The target is a kinesin light chain from Bdelloidea: MGAVYMHMGEYSKALSFHEKALEIYEKTLPSNHPSLATSYSNIGAVYMHMGKYSKVLSFYEKALEIYQKTLPSNHPDLATSYSNIGMVHMNMGEYSKALSFHEKALEIYKKTLPSNHPDLATSYNNIGAVYYNMEEYSRALSFYEKSLEIKQKTLPSNHPSLATSYNNIGMASYSTMDYSKALTYFERTLDIWQRTLPANHPHIKTVKQSIEICKGSIKK

The starting design is an 89-residue minibinder: SPRRALTEDEFKRLALHVRFKGLAAPNTNDVVMDLSRAPDDPDTRLATQSLSDGRPVAILAAFPDGRIELEIIRPDGERVVKPVEPLPR

The two are predicted to dock like this:
């Protein structure tokens, strides 16, 4: 193993720092104060990087409780809180719960944001990813395409976020057995990554493998 | 249908079809796929799916007797194995 787990020591230091701040806030602030919600979210984010998802959920739910009591139902911080909890459930393999929370975030964003806003694109992508892991590939494709529509209106043609969307559509299209569509989108992915990543990057190797597999599947 | 070992092309197509998308970081990590053979059985094909930071999230195994298994590696280290059917021929 070439890389040392230095990141675990960094997470432990970050966790200690945030927990000390939380201790102060709990002694000095009302129980519904927004700084408490931020503190819970910061601790949750550290545990998220450590992969300790039960702890993440505990802290994110504490932040959500505060936001639900103090914010209007269409507030963007409430949407962010729902999306964060949806992400935790996704990583825990609890896809029905993940979908429910991501849909709550999407409902707020649809009511409050312009139709080309990047948070809408992110929200559609999150729902697509949940459906993809549920092996509901046609639905995943639909949501990935909604996300791409927004990104294409607002991002330059070589933007890394477009490459991610192209790759997601390629994967979902392949899994619906639309091999020609999958090939098209994987080739667009490769085009961006060849211009933006080092030549030996593992993403380039993987998407080249995907292209060759698509070509073989089309010949059948 | 009689069970048989997958050819290399059949395994590659299946591996791409069942590719697991892990979200250990917010929504931006693509799965890296490595095709190999089991170290203790060169007739067993493996597709190891990892995040870009190297963390494995899934292993697809196709055995010489025709069994196909997907091992899902959860972030807490729990491993869940499920059988997989081959793609239509």
């Amino acid at each position: 193993m070439g890389a040392v787990y230095m990141h675990m020591g960094e997470y432990s230091k970050a966790l200690s720092f945030h927990e000390k701040a939380l201790e102060i806030y709990e002694k000095t602030l009302p129980s519904n104060h927004p700084s408490l919600a931020t503190s819970y979210s910061n601790i949750g984010a550290v545990y998220m990087h450590m992969g300790k998802y039960s702890k993440v959920l505990s802290f994110y739910e504490k932040a959500l409780e505060i936001y639900q009591k103090t914010l209007p139902s269409n507030h963007p911080d409430l949407a962010t809180s729902y999306s964060n909890i949806g992400m935790v459930h996704m990583n825990m393999g609890e896809y029905s719960k993940a979908l429910s929370f991501h849909e709550k975030a999407l409902e707020i964003y649809k009511k409050t944001l312009p139709s080309n806003h990047p948070d809408l694109a992110t929200s559609y992508n999150n729902i697509g990813a949940v459906y993809y892991n549920m092996e509901e590939y046609s639905r995943a494709l639909s949501f990935y395409e909604k996300s791409l529509e927004i990104k294409q209106k607002t991002l330059p043609s070589n933007h890394p976020s477009l490459a991610t969307s192209y790759n997601n559509i390629g994967m979902a299209s392949y899994s619906t057995m639309d091999y020609s569509k999958a090939l098209t989108y994987f080739e667009r992915t490769l085009d961006i990554w060849q211009r933006t990543l080092p030549a030996n990057h593992p993403h380039i190797k993987t998407v080249k493998q995907s292209i060759e597999i698509c070509k073989g599947s089309i010949k059948k | 249908s009689p069970r048989r070992a997958l050819t290399e092309d059949e395994f590659k197509r299946l591996a791409l079809h069942v590719r697991f998308k892990g979200l250990a970081a917010p929504n931006t990590n693509d799965v890296v796929m490595d095709l190999s053979r089991a170290p203790d059985d060169p007739d067993t094909r493996l597709a190891t799916q990892s995040l870009s930071d190297g963390r494995p999230v899934a292993i697809l195994a196709a055995f010489p007797d025709g069994r196909i298994e997907l091992e899902i590696i959860r972030p807490d280290g729990e491993r869940v194995v499920k059988p997989v059917e081959p793609l239509p021929r």

The site spans several target helices. The binder's first helix lies against target Y174, F186 and I213, the following loop crosses target Y132 and M171, and its first strand runs past target P202, K205 and T206. All structures and outcomes here are computed, and none has been tested experimentally.

## Round 1: R19Q

Binder R19 rests on target M171 and hydrogen-bonds to target S210 and, through its backbone, Y132. What happens if it becomes glutamine?

The design is predicted to bind better and becomes the current lead. Q19 keeps the M171 contact without either bond. A smaller, neutral residue may be easier to bury here.

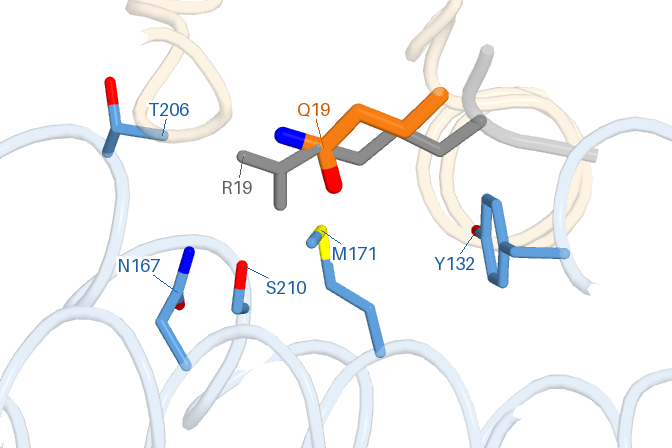
R19Q near target Y132, M171 and S210, with the old side chain gray, the new one orange and target residues blue. In every panel, a dashed line is a polar contact in that particular model; a bond that most other predictions lack is treated as absent in the text.

## Round 2: R13A, L23A, N27E

Binder R13 touches target Y174 and the similarly charged K220, and hydrogen-bonds to G216 and S217. Binder L23 grazes target M90 and N91, and binder N27 target S161 and T164. How do two alanines and a glutamate fare?

Predicted binding is about the same, so the current lead stays. A13 has little contact, A23 meets M90, and E27 forms a salt bridge with target K151. Gains may offset losses.

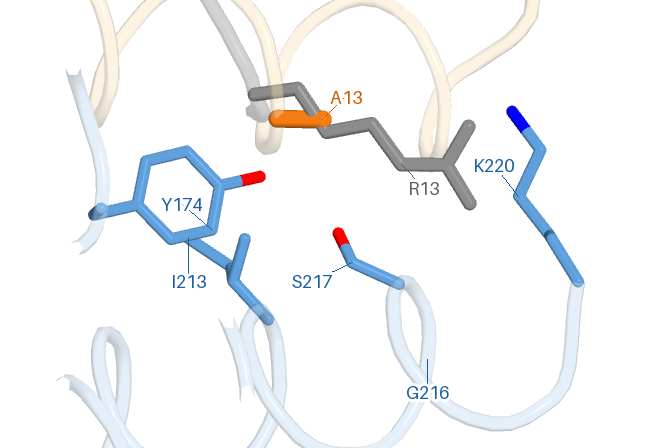
R13A beside target Y174, S217 and K220.

## Round 3: R13E, K21N, N27L

Binder K21 lies against target Y132 and M171 and hydrogen-bonds to N133 and N168. What if it changes along with binder R13, by target K220, and binder N27, by target T164?

This variant is predicted to bind far worse and cannot be placed reliably. Asparagine may be too short for lysine's contacts, though the other substitutions could contribute.

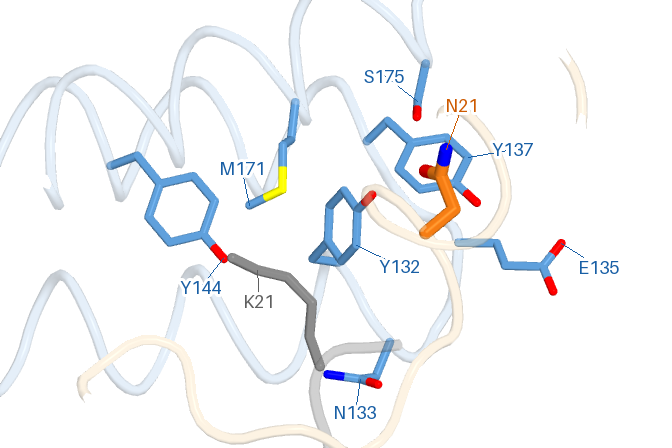
K21N laid onto the earlier pose, near target Y132, N133 and M171.

## Round 4: V31I

Binder V31, in a loop, brushes target H203 and T206. Does a slightly larger side chain matter?

The prediction hardly moves, and valine stays. I31 just reaches T206, so the extra carbon seems to add little packing.

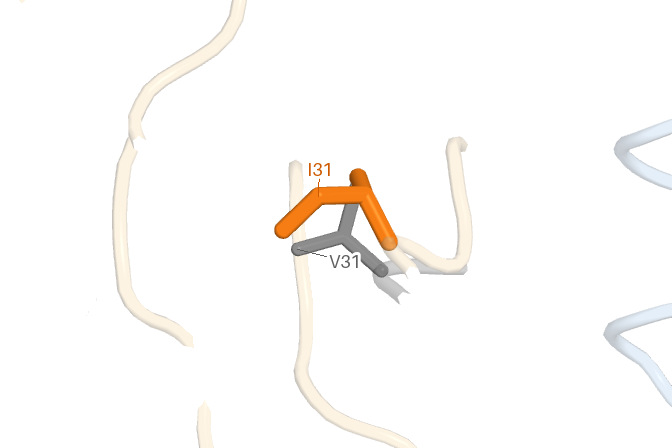
V31I, with no target residue close enough to draw.

## Round 5: V31L, D53W

Binder V31 skims target H203 and T206, while binder D53, in another loop, skims target Y5. What do leucine and tryptophan do here?

Together they are predicted to bind far worse, with no dependable pose. Such light original contacts do not explain the drop.

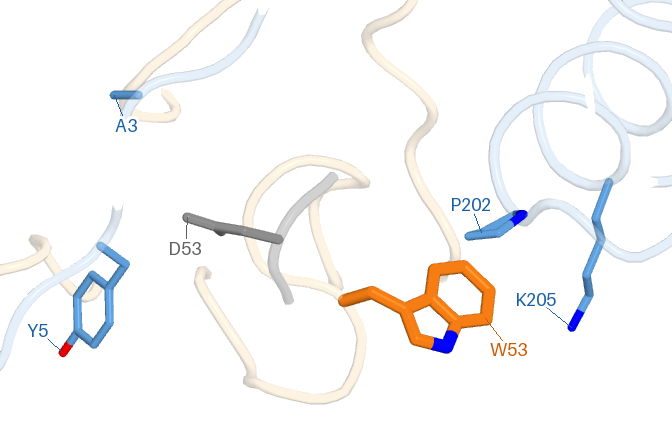
D53W laid onto the earlier pose, near target Y5, P202 and K205.

## Round 6: K12E, L16Y

On the binder's first helix, K12 touches target I213, and L16 sits among target Y174, F186, S210 and I213. How does the site take a reversed charge and an aromatic ring?

Binding is predicted to be far worse, and the placement is uncertain. Tyrosine may crowd a largely hydrophobic pocket, or glutamate may be repelled by target E212.

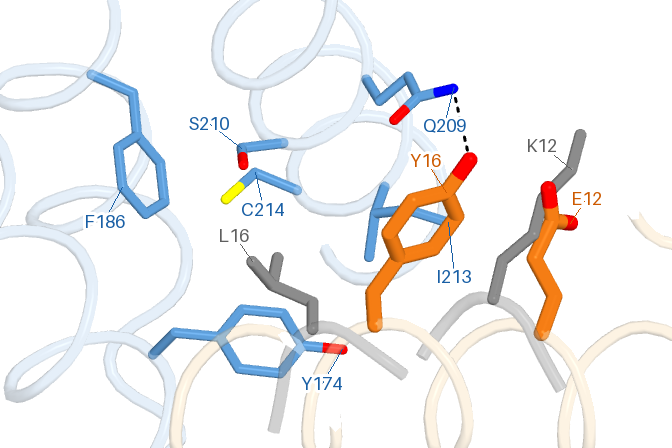
L16Y and K12E near target Y174, F186 and I213.

## Round 7: R13Y, D76V

Binder R13 hydrogen-bonds to target G216 and S217, and binder loop residue D76 lightly meets target M8 and M50 through K52. What follows when both lose their charge?

The result is predicted to bind far worse, without a clear pose. Since round 2 tolerates losing R13, tyrosine's bulk or valine's effect on the loop seems a likelier cause than the missing bonds.

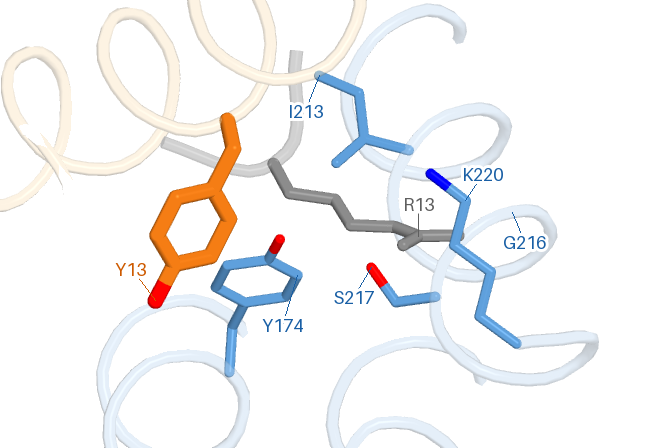
R13Y beside target Y174, G216, S217 and K220.

## Round 8: K12R, H17I, V31I

Binder H17, on the first helix, touches target Y137 and hydrogen-bonds to S175. Binder K12 rests on target I213, and binder V31 lies near target H203 and T206. What does replacing all three bring?

The combination is predicted to bind better and becomes the current lead. R12 adds a salt bridge to target E212, while I31 remains peripheral. I17 lies against target Y174 and S175, its backbone bonding to Y132. Isoleucine may suit these aromatic surroundings, but this round cannot assign credit.

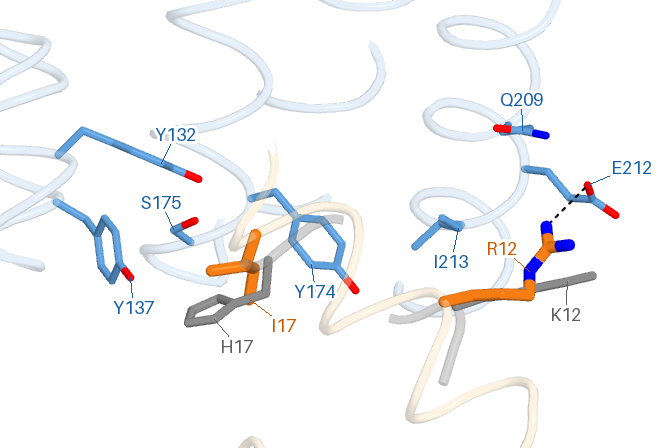
H17I and K12R near target Y132, Y174, S175 and E212.

## Round 9: K82W

Binder K82, on the fifth strand, hydrogen-bonds to target Y95. How does tryptophan compare?

It is predicted to bind far worse, leaving no trustworthy pose. A rigid ring probably fits poorly where a flexible, charged chain reached the target.

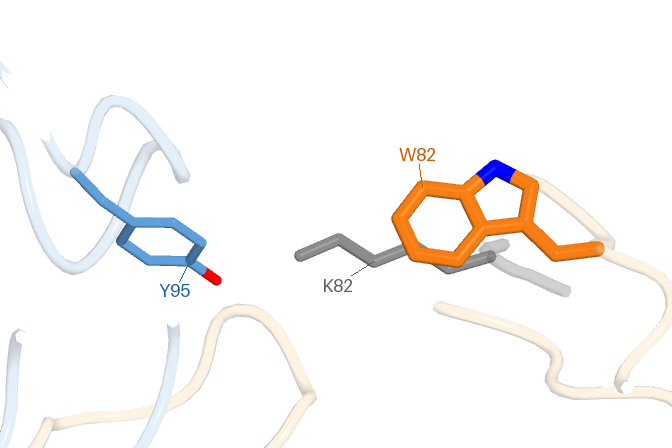
K82W beside target Y95.

## Round 10: I17H, R55T

Binder I17 contacts target Y132, Y174 and S175, whereas binder loop residue R55 has no lasting target partner. What comes of histidine and threonine?

Predicted binding is far worse. H17 hydrogen-bonds to S175 and trades Y174 for target Y137, and binder R12 loses its salt bridge. Reduced hydrophobic packing may matter, as may an effect of T55 within the binder.

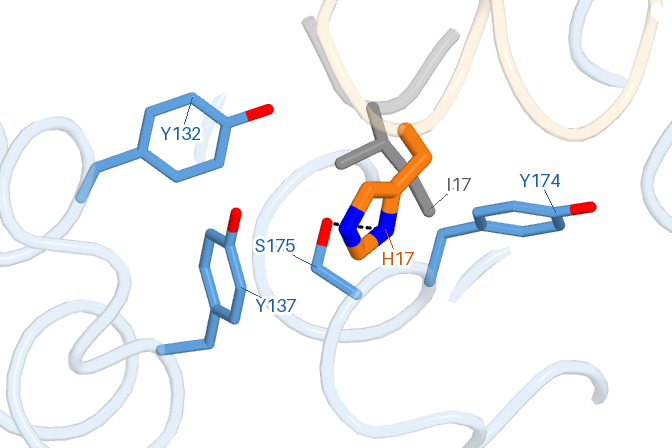
I17H among target Y132, Y137, Y174 and S175.

## Round 11: I17H, I59T, A61S

Suppose binder I17, against target Y174 and S175, changes alongside binder I59 and A61, third-strand residues without steady target contacts. Where does that leave the design?

It is predicted to bind far worse. H17 keeps Y174 this time, but binder D76 loses its bonds to target M50 and K52. Polar substitutions in the strand may unsettle the fold, adding to any cost of histidine.

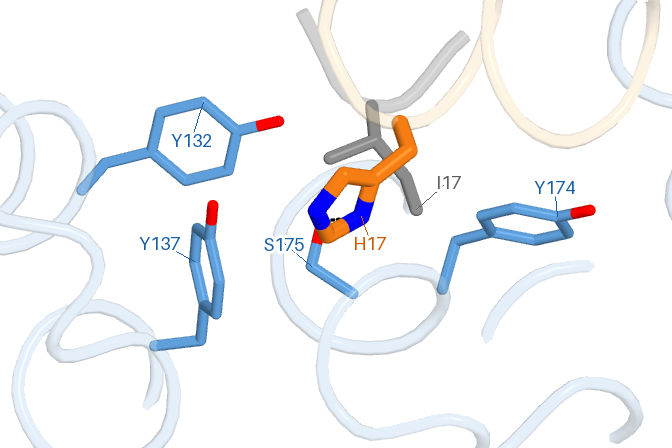
I17H with target Y132, Y137, Y174 and S175.

## Round 12: I17F, T28L

Binder I17 meets target Y132, Y174 and S175, and binder loop residue T28 grazes target T164. What about larger hydrophobic residues at both?

The pair is predicted to bind far worse. F17 retains only S175, L28 finds no stable partner, and binder K21 loses target Y132. The ring may be too bulky, though its effect is not isolated.

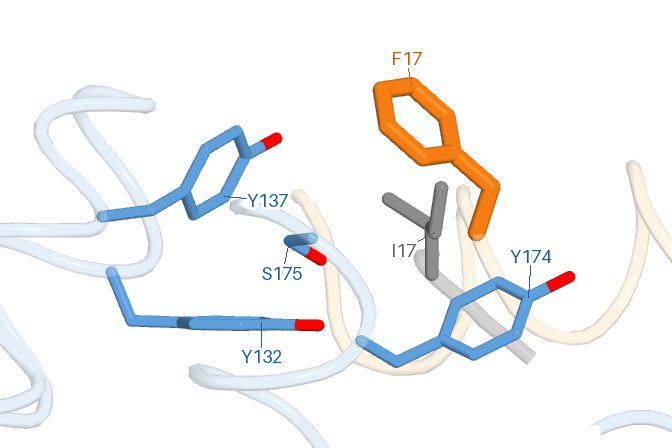
I17F near target Y132, Y174 and S175.

## Round 13: R12K, I31V

Binder R12 pairs with target E212 and touches I213, while binder I31 brushes target H203 and T206. What if both return to their starting identities?

The design is predicted to bind better and becomes the current lead. K12 keeps I213 without the salt bridge, and V31 stays peripheral, so the contacts do not explain the gain. Only H17I now separates this design from the round 1 lead, which isolates it as favorable.

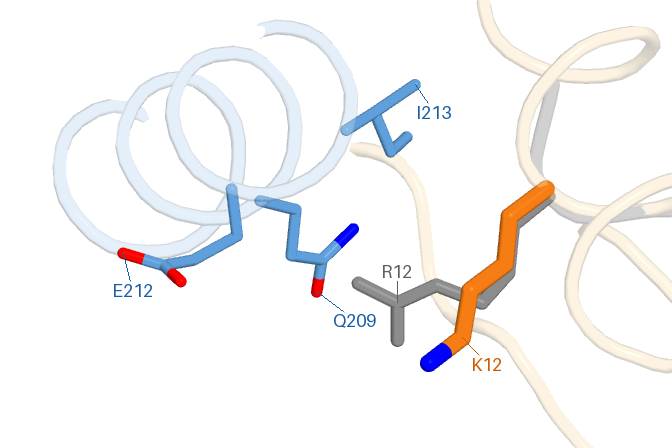
R12K near target Q209, E212 and I213.

## Round 14: I17H, Q19L

Binder I17 now sits against target Y137, Y174 and S175, and binder Q19 against target M171. What if the first turns polar and the second hydrophobic?

Far worse binding is predicted, with no settled arrangement. Losing the favorable isoleucine probably contributes, and leucine may too.

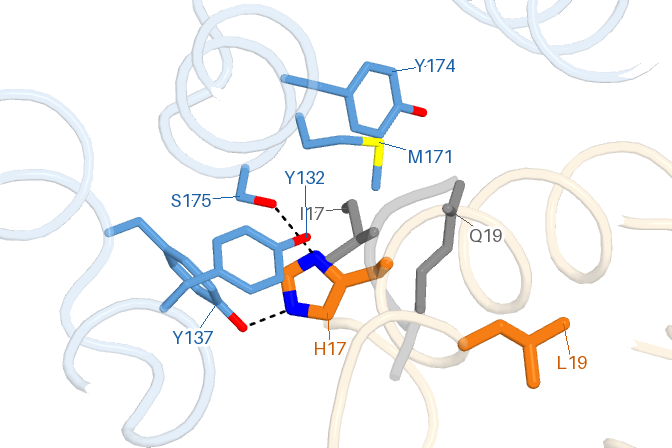
I17H and Q19L near target Y137, M171, Y174 and S175.

## Round 15: Q19L, D34V

Binder Q19 touches target M171, and binder D34, on the first strand, forms a salt bridge with target K205. How do two nonpolar replacements do?

They are predicted to bind far worse, and the pose is unresolved. Valine cannot keep the salt bridge, but Q19L, shared with round 14, is also suspect.

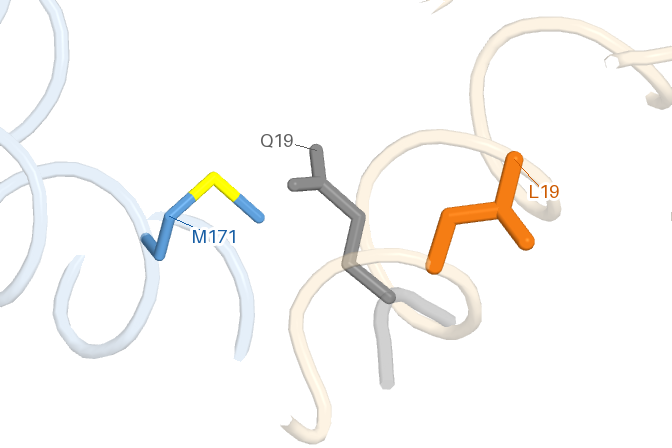
Q19L beside target M171.

## Round 16: D30Y

Binder loop residue D30 hydrogen-bonds to target T164 and N167 and leans on W193. What does tyrosine make of this spot?

It is predicted to bind worse. Y30 touches target T164, W193 and H203, but the hydrogen bonds disappear, as does binder K21's backbone bond to target N133. Added packing apparently cannot replace them.

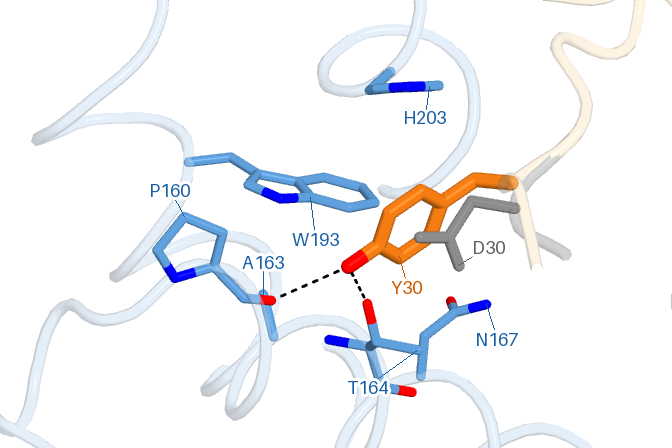
D30Y among target T164, N167, W193 and H203.

## What this target wants

The best design comes from round 13, carries H17I and R19Q, and is predicted to bind far better than the start: SPRRALTEDEFKRLALIVQFKGLAAPNTNDVVMDLSRAPDDPDTRLATQSLSDGRPVAILAAFPDGRIELEIIRPDGERVVKPVEPLPR

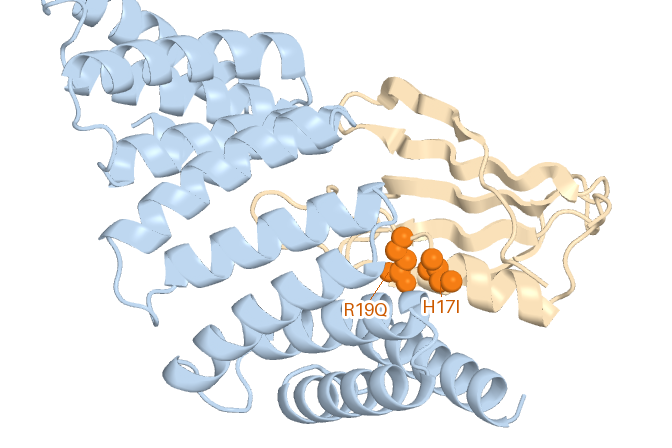
The final complex, with the target pale blue, the binder pale orange and the side chains changed by H17I and R19Q as orange spheres.

The predictions favor medium-sized aliphatic residues on the binder's first helix: L16 against target Y174, F186 and I213, and I17 against target Y137, Y174 and S175. In the following binder loop, they prefer glutamine to arginine at 19, beside target M171, and the small, hydrogen-bonding D30 by target T164 and N167.

They also support keeping binder K12 on target I213, binder K21 reaching target N168, and binder D34 paired with target K205, although that evidence, like that for L16, comes from combined substitutions.

The bulky aromatics D30Y and K82W are each disfavored alone, while Q19L and polar substitutions in the binder's third strand warrant caution. An added salt bridge does not guarantee better predicted binding.